The target is the HTH merR-type domain-containing protein from Bacteria, which may be shown here as a single domain of a longer chain. The binder is a nanobody, numbered sequentially along its chain rather than by an antibody scheme.

Target sequence: MKDNPINTEKPMFPISVIADILNVHPRTLRIYDEEKILSPKRTPKNRRLYSLNDIEKGKFIQFLTKNNGVNLAGIKIIIKLLKKLKVSPENYINIVATK
Starting nanobody: QVQLVETGGGLVQAGGSLRLSCAASGSTSGILAMGWFRQAPGKEREFVATITFSRGRTYYADSVKGRFTISRDNGKNMVYLQMHSLKPEDTAIYYCAALGLNPSNGGRVVLYWGQGTQVTVSS

This is the structural model for those sequences.
């Protein structure tokens, strides 16, 4: 998990890059941070920097909102439960989706 | 797997220019973005610039905005970083990076790195 060169928790990407990748407006990501659904680390200059795990969380949140109509309170509960089950963010969709 | 090969680094005087190139090969169909990070001695690797593959949008760190331009060959997995007005603080190893989805691992987000190329700016 922490081996060189990749650390999935290392903050790396500015908000605008992540917004483009997730196909959302940067304001959406700011709202997710304000609601504590997806809170990236900050630089000393107070700029948001997103990790690979943050991207995986973003993908999952879009899955919940767009496909399943889950509101923000519901998203918080689902993520809290997944954390208690020690599920890594890249596996969230696999755990929640039916096959 | 994606392999990244950087070229174009070297020694240049302050105020000068360099152009870095990065070629991606292998399983490139899942690449979402390519870009550049840099690492100066004793510092953390930091974001420099990226270009997204879906819409071709470009993004820059504040420290390089207006001086560096990232571009991509149309339809190819070649990315360029044109650097102008170089300063001694731009001295670093520059790494090409590709952000993609790994289809063999459920579409998990993966970050690929090149070997890096040294850029040295003398005063």
């Amino acid at each position: 998990m922490k081996d060189n060169p990749i650390n999935t928790e290392k903050p790396m990407f500015p908000i605008s890059v992540i917004a483009d990748i997730l196909n959302v407006h940067p304001r959406t990501l700011r709202i997710y941070d304000e609601e504590k659904i997806l809170s990236p680390k900050r630089t000393p200059k107070n700029r948001r920097l997103y990790s690979l795990n943050d991207i995986e969380k973003g993908k999952f949140i879009q899955f919940l909102t767009k496909n399943n109509g889950v509101n923000l309170a519901g998203i918080k509960i689902i993520i809290k439960l997944l954390k208690k089950l020690k599920v890594s963010p890249e596996n969230y969709i696999n755990i929640v989706a039916t096959k | 797997q994606v392999q990244l090969v950087e070229t174009g680094g070297g020694l240049v005087q302050a105020g000068g220019s360099l152009r870095l190139s990065c070629a991606a090969s292998g399983s490139t169909s899942g690449i979402l973005a390519m870009g550049w990070f840099r690492q100066a001695p004793g510092k953390e690797r930091e974001f420099v610039a990226t270009i997204t593959f879906s819409r071709g949008r470009t993004y820059y760190a504040d420290s390089v905005k207006g001086r560096f331009t990232i571009s991509r060959d149309n339809g190819k997995n070649m990315v360029y970083l044109q650097m102008h007005s170089l300063k001694p603080e731009d001295t670093a190893i520059y790494y090409c990076a590709a952000l993609g989805l790994n289809p063999s691992n459920g579409g998990r987000v993966v970050l690929y790195w090149g070997q890096g190329t040294q850029v040295t700016v003398s005063s």

In the starting pose, the nanobody lies against target helices carrying S16, V17, D20, I21, I55, E56 and E90, and against the loop around target K10 to P14. Its framework residues F37, F47 and W113 cover target M12, F13, P14 and V17, while E44 and D62 form salt bridges with target K10 and R47. From CDR2, T50, T52 and Y59 reach target S16, V17 and D20. L32 in CDR1 and L99, V109 and L111 in CDR3 cover oily target residues, among them I21, L52 and I55. All poses, contacts and binding changes described here are computed, not measured, and may be wrong; whether any of these designs really binds is unknown.

The first mutant carries T52Y and Y59S, both in CDR2. In the start, T52 and Y59 each pack on target D20 and hydrogen-bond to it, and Y59 also packs on target S16 and V17. The mutant is predicted to bind far more weakly, so the start remains the current lead. The model gives no pose reliable enough for reading the new contacts. Serine lacks tyrosine's aromatic ring, which may cost packing, but the two substitutions are not separated.

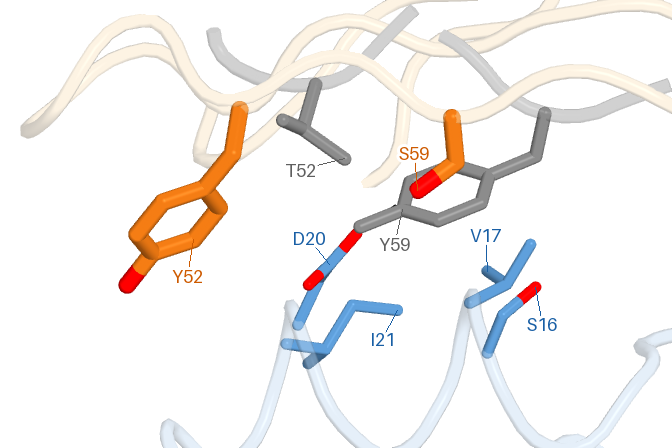
Y59S and T52Y in CDR2, with the old side chains in gray, the new ones in orange, and target S16, V17, D20 and I21 in blue. Only one of the repeated predictions is pictured each time, with dashes for its possible hydrogen bonds; the text counts only contacts that most of the models share.

The next mutant combines S54R in CDR2 with R108A in CDR3. S54 only grazes target D20, whereas R108 packs on target E90. Computed binding goes up, and this mutant becomes the current lead. R54 now packs on target N23 and hydrogen-bonds to it, while A108 lies lightly against target E56, K59 and E90. The pose also shifts: F47 leaves target P14 and V17, and F37 trades target F13 for I6. Arginine's longer, polar side chain probably helps at 54, though R108A may contribute too.

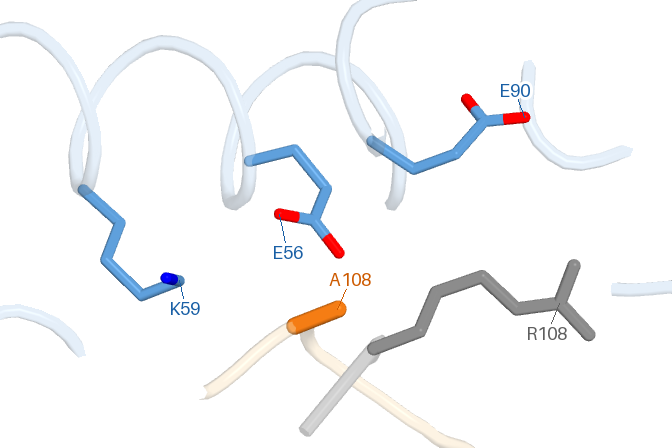
R108A in CDR3, with target E56, K59 and E90.

R54L and R55T are then made together in CDR2. R54 holds target N23 as just described, and its neighbor R55 packs on target D20 and makes a backbone hydrogen bond to it. Predicted affinity decreases sharply, and the current lead stays. No trustworthy pose emerges, so the new contacts are unknown. A likely factor is that leucine's side chain cannot hydrogen-bond to target N23.

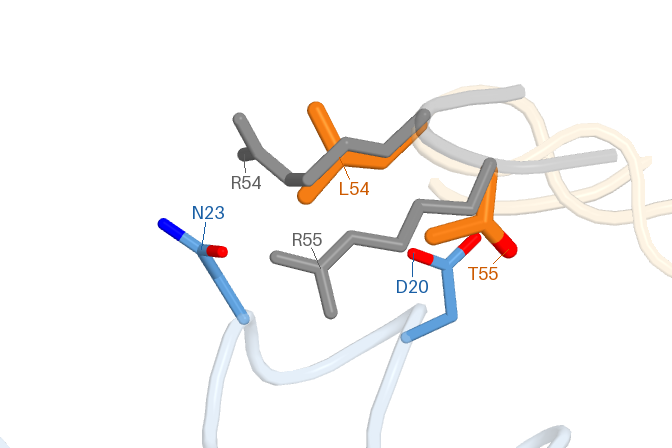
R54L and R55T, laid onto the earlier design's pose, with target D20 and N23.

Another mutant pairs A33Y in CDR1 with T52V in CDR2. A33 packs on target I21; T52 packs on target V17, D20 and I21 and hydrogen-bonds to D20. This mutant is predicted to bind much more weakly and is set aside. Y33 still covers target I21, but V52 packs only on target D20 and has no hydrogen bond there. The pose shifts, and L32 loses target I21. Tyrosine is far bulkier than alanine and may fit poorly at 33, although the pair leaves this unproven.

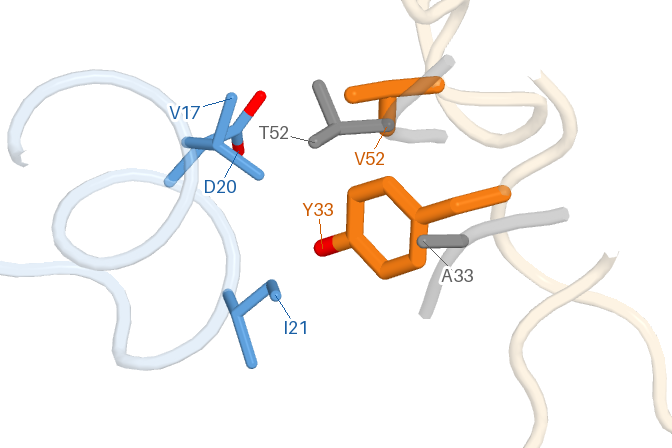
T52V and A33Y, with target V17, D20 and I21.

In CDR3, L99F is joined by A108S. L99 packs on target I21, and A108 lightly touches target E56, K59 and E90. Computed binding goes down by a large margin, leaving the current lead in place. F99 actually packs on more of the target, adding L52 and I55 to I21, and S108 keeps its light touches. R54 gains a salt bridge with target D20, while V109 loses target K59 and L111 loses target I6. These contacts do not account for so large a drop.

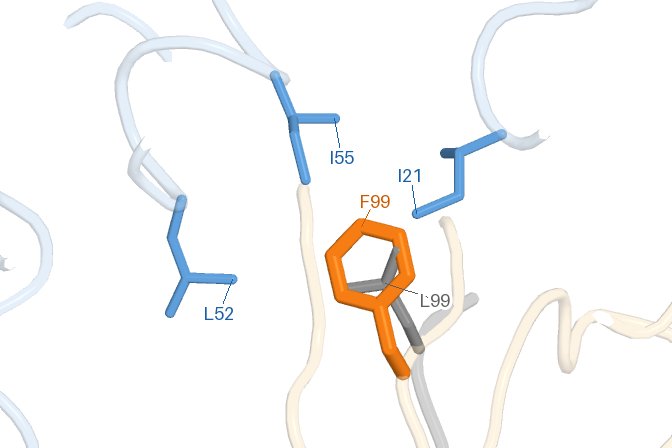
L99F in CDR3, with target I21, L52 and I55.

T50L and R54G both fall in CDR2. T50 packs on target F13, and R54 packs on and hydrogen-bonds to target N23. The mutant is predicted to bind more weakly, and the current lead is kept. L50 still packs on target F13, but G54 merely brushes target D20. Glycine has no side chain with which to hold target N23, which plausibly explains at least part of the loss.

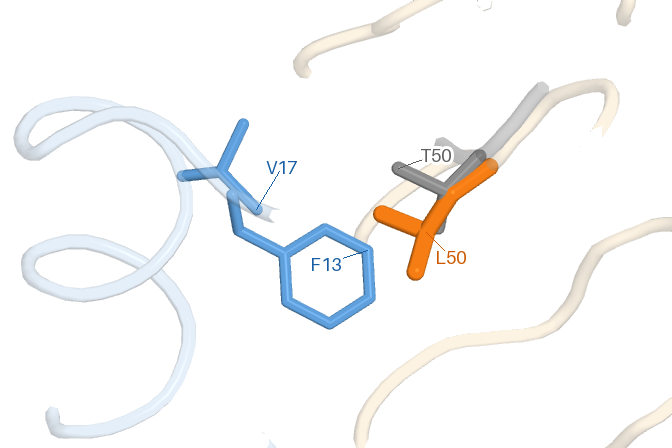
T50L in CDR2, with target F13 and V17.

G107N and A108P sit side by side in CDR3. G107 makes a backbone hydrogen bond to target K59, and A108 lightly touches target E56, K59 and E90. Predicted affinity decreases greatly; the current lead is unchanged. The complex is not modelled confidently enough to show what replaces these contacts. Proline's rigid ring may disturb the loop, but the pair does not isolate its effect.

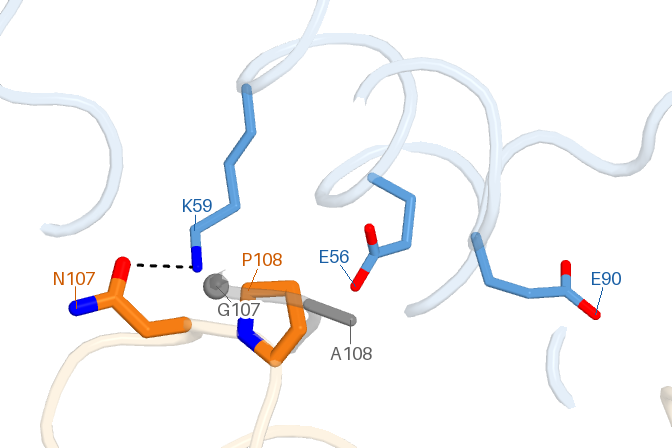
A108P and G107N in CDR3, with target E56, K59 and E90.

R55L in CDR2 comes with V109L in CDR3. R55 packs on target D20 and makes a backbone hydrogen bond to it. V109 packs on target I55, E56 and K59, with a backbone hydrogen bond to E56. Computed binding is essentially level, and the current lead is retained. Both leucines keep all these contacts, and R54 gains a salt bridge with target D20. The likely reason for so little change is that leucine is oily like valine, and that neither backbone bond relies on a side chain.

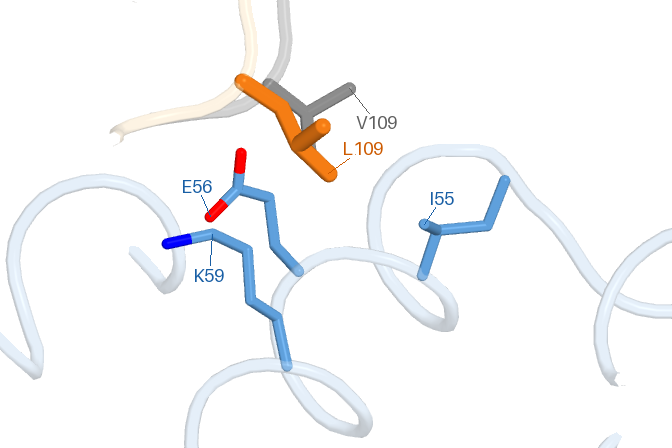
V109L in CDR3, with target I55, E56 and K59.

The mutant with T52S and L99D changes CDR2 and CDR3 at once. T52 packs on target V17, D20 and I21 and hydrogen-bonds to D20, while L99 packs on target I21. It is predicted to bind far more weakly, so it is not carried forward. S52 keeps target D20 but loses V17 and I21. D99 forms a salt bridge with target K59, yet it also sits near target E56, which has the same charge. The pose shifts as well. Putting a charge where an oily side chain met target I21 is probably costly.

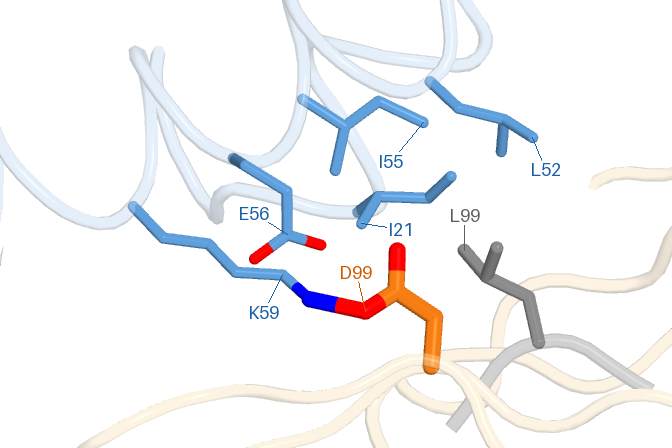
L99D in CDR3, with target I21, L52, I55, E56 and K59.

L32W in CDR1 is tried with Y59F in CDR2. In the current lead's pose, L32 packs on target I21 and Y59 packs on target P14. Predicted affinity decreases, and the lead holds. W32 spreads over target I21, I55 and K59, and F59 stays on target P14, but A33 and L99 both lose target I21. The large tryptophan may be crowding them out.

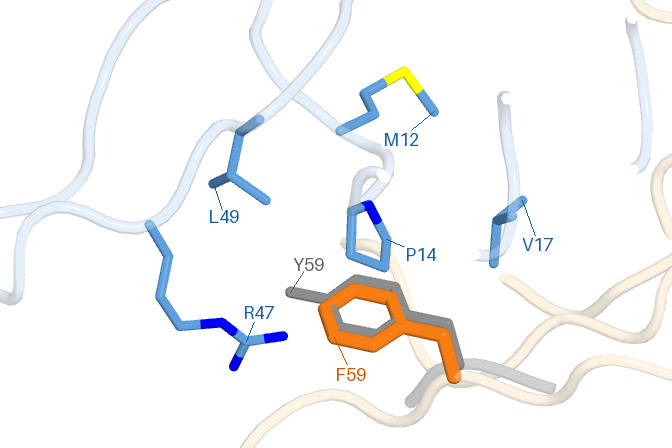
Y59F in CDR2, with target M12, P14, V17, R47 and L49.

Three loops change together in A33S, T52V and G107N. A33 packs on target I21; T52 packs on target V17, D20 and I21 and hydrogen-bonds to D20; G107 makes a backbone hydrogen bond to target K59. Computed binding goes up, and this mutant becomes the current lead. S33 only skims target I21, V52 packs on target D20 and I21 without the hydrogen bond, and N107 keeps its backbone bond. In the shifted pose, F47 regains target P14 and V17, and F37 regains F13. Oily valine suits target I21, but which substitution matters is unresolved.

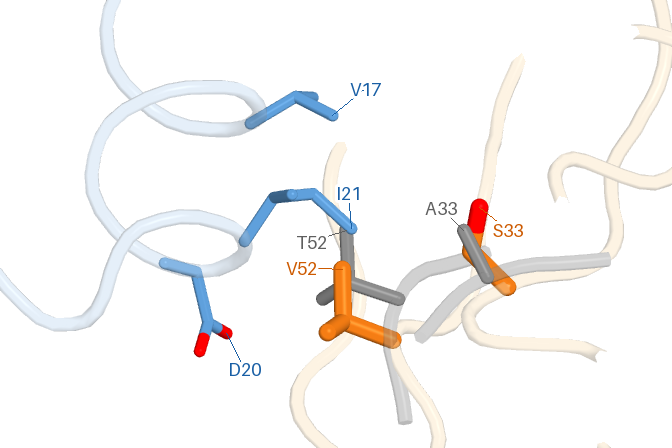
T52V and A33S, with target V17, D20 and I21.

V52H, R54G and L111V follow. V52 packs on target D20 and I21. R54 now has a salt bridge with target D20, a hydrogen bond to that residue's backbone, and its hold on target N23. L111, in CDR3, packs on target M12, F13 and L52. The mutant is predicted to bind more weakly, and the current lead survives. H52 keeps only target D20, G54 has no steady contact, and V111 keeps all three of its partners. R57 picks up a salt bridge with target D20. Losing the charged side chain at 54 is a reasonable suspect.

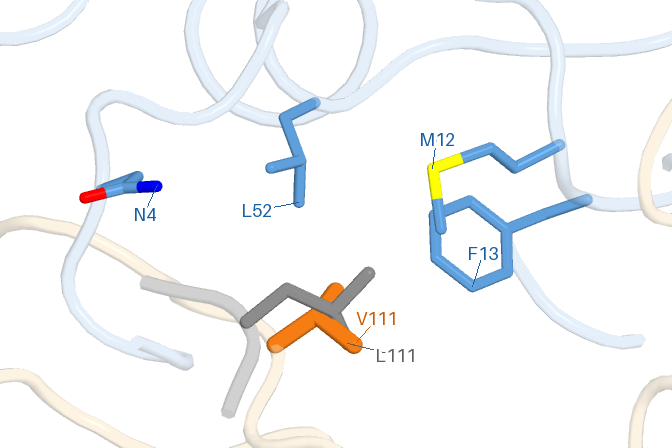
L111V in CDR3, with target N4, M12, F13 and L52.

R57Q and Y59P alter the far end of CDR2. R57 only grazes target D20, while Y59 now packs on target S16, V17 and D20 and hydrogen-bonds to D20. Predicted affinity decreases strongly, so the current lead stands. Q57 grazes target S16 instead, and P59 packs only on target P14. The pose shifts, and F47 loses target V17. Proline has neither the aromatic ring nor the hydroxyl of tyrosine, which fits the lost contacts.

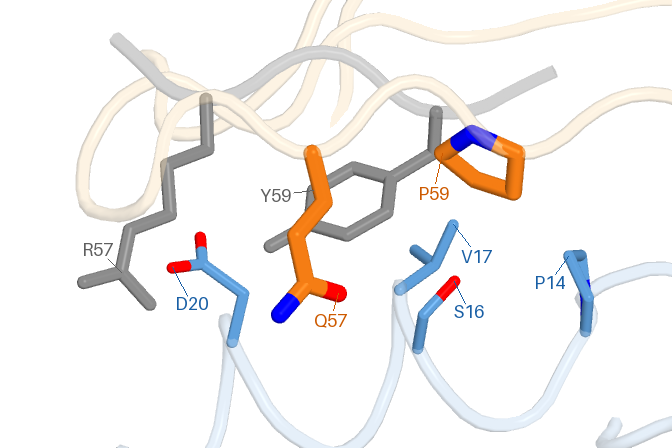
Y59P and R57Q in CDR2, with target P14, S16, V17 and D20.

G30N in CDR1 and F53S in CDR2 change two residues that have no steady contact with the target. Computed binding stays about the same, and the current lead is kept. N30 and S53 make no steady contact either, although L32 and L99 lose target I21. The small effect fits positions that lie away from the interface.

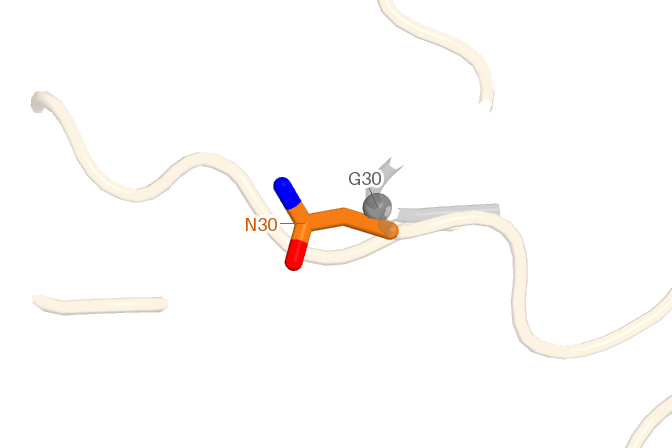
G30N in CDR1, with no target residue close enough to be drawn.

R54E, R57F and Y59G are all in CDR2. R54 bonds to target D20 and N23, R57 grazes D20, and Y59 packs on target S16, V17 and D20 with a hydrogen bond to D20. This mutant is predicted to bind far more weakly, and the lead does not change. Its pose is too uncertain to interpret. Glutamate shares the negative charge of target D20, so repulsion is likely, but the three substitutions cannot be told apart.

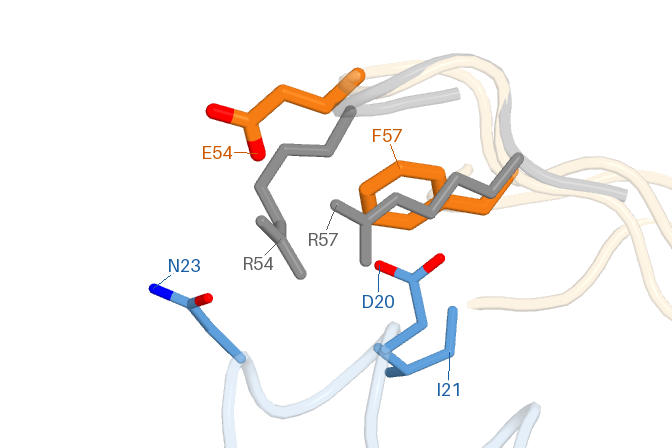
R54E and R57F, laid onto the earlier design's pose, with target D20, I21 and N23.

T50N in CDR2 is paired with V110T in CDR3. T50 packs on target V17, and V110 has no steady contact. The mutant is predicted to bind more tightly and becomes the current lead. N50 still packs on target V17, and T110 just reaches target I6. Elsewhere, N105 hydrogen-bonds to target N94 and to the backbone of target E90, and N107 packs on target I93, while its backbone bond to K59 is lost. The contacts at the two changed positions do not explain the gain; the new polar contacts of N105 may contribute.

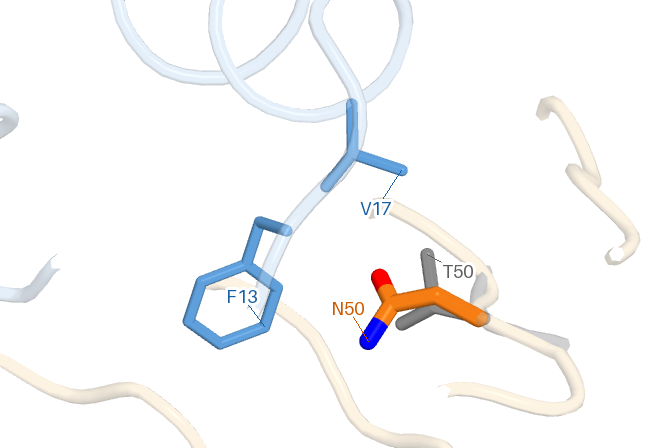
T50N in CDR2, with target F13 and V17.

Y59N in CDR2 and L111K in CDR3 are made together. Y59 packs on target S16, V17 and D20 and hydrogen-bonds to D20; L111 packs on target M12 and L52. Computed binding goes down steeply, and the current lead remains. No dependable pose is available. Lysine puts a charge where leucine met oily side chains, a probable penalty, though Y59N may also do harm.

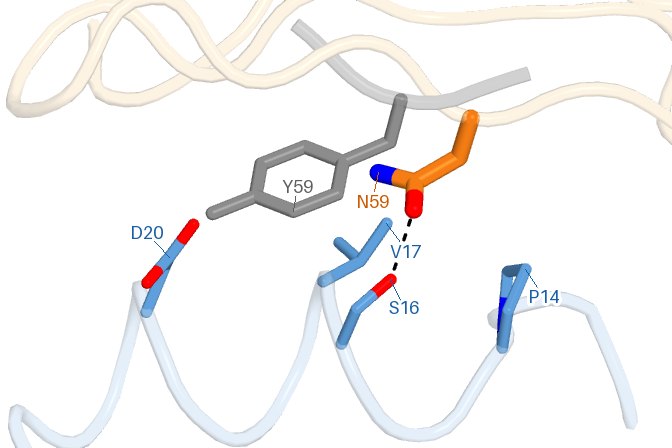
Y59N in CDR2, with target P14, S16, V17 and D20.

Y59W in CDR2 accompanies N107L in CDR3. Y59 has the same contacts as before, and N107 packs on target I93 and hydrogen-bonds to target N94. Predicted affinity decreases by a wide margin, and the current lead is not replaced. W59 keeps every contact of the tyrosine, including the hydrogen bond to target D20. L107 makes a backbone hydrogen bond to target K59 but loses I93 and N94, and N105 loses the backbone of target E90. Leucine's side chain cannot form the hydrogen bond to target N94, which may be part of the cost.

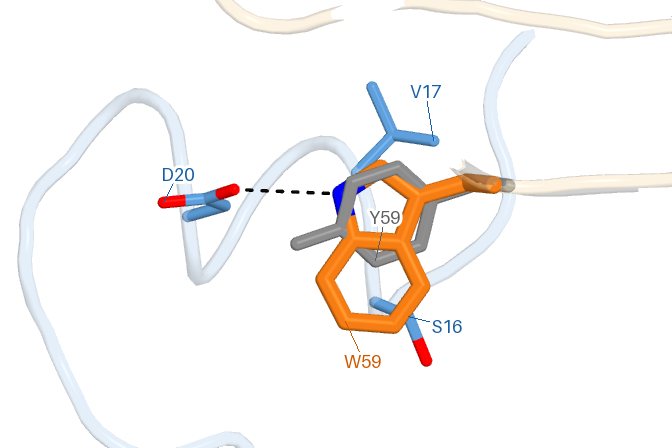
Y59W in CDR2, with target S16, V17 and D20.

The best design overall is therefore the mutant that added T50N and V110T to S54R, R108A, A33S, T52V and G107N. It is predicted to bind far more tightly than the start.

Final nanobody: QVQLVETGGGLVQAGGSLRLSCAASGSTSGILSMGWFRQAPGKEREFVANIVFRRGRTYYADSVKGRFTISRDNGKNMVYLQMHSLKPEDTAIYYCAALGLNPSNGNAVTLYWGQGTQVTVSS

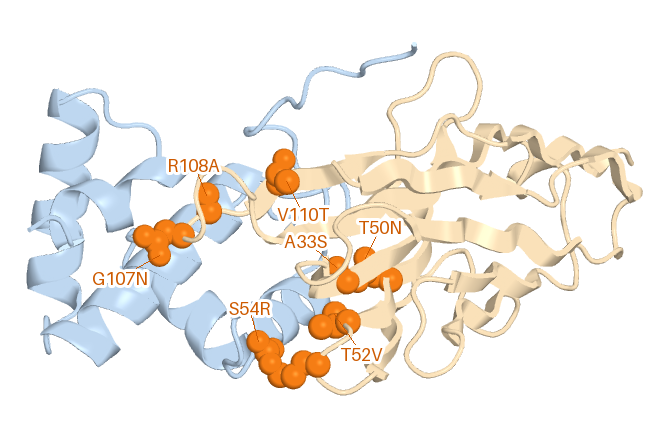
The whole final complex, with the target in pale blue, the nanobody in pale orange, and the side chains that differ from the start as orange spheres.

The predictions favor a binder that meets this target with an oily center and polar, correctly charged edges. In CDR2, tyrosine at 59 serves target S16, V17 and D20; every replacement tried there came in a weaker mutant, always alongside another change. Arginine at 54 suits target D20 and N23, and leucine, glycine and glutamate there all accompanied losses. Valine at 52 and asparagine at 50 belong to the best design, though neither was tested alone. Position 55 tolerated leucine in an earlier pose, before its arginine formed a salt bridge with target D20.

In CDR3, leucine at 99 and 111 covers oily target residues, including I21, I55, M12 and L52, and mutants with a charge at either position fared much worse. Position 109 seems to accept valine or leucine. Asparagines at 105 and 107 suit the polar edge near target E90 and N94, while 108 is best kept as a small alanine. The framework contacts of F37, F47 and W113, and the salt bridges from E44 to target K10 and from D62 to target R47, persist in the best design but were never tested by substitution. What to avoid, on these predictions, is negative charge facing target D20 or E56, loss of the arginine at 54 or the tyrosine at 59, and, more tentatively, bulky aromatics at 32, 33 and 99.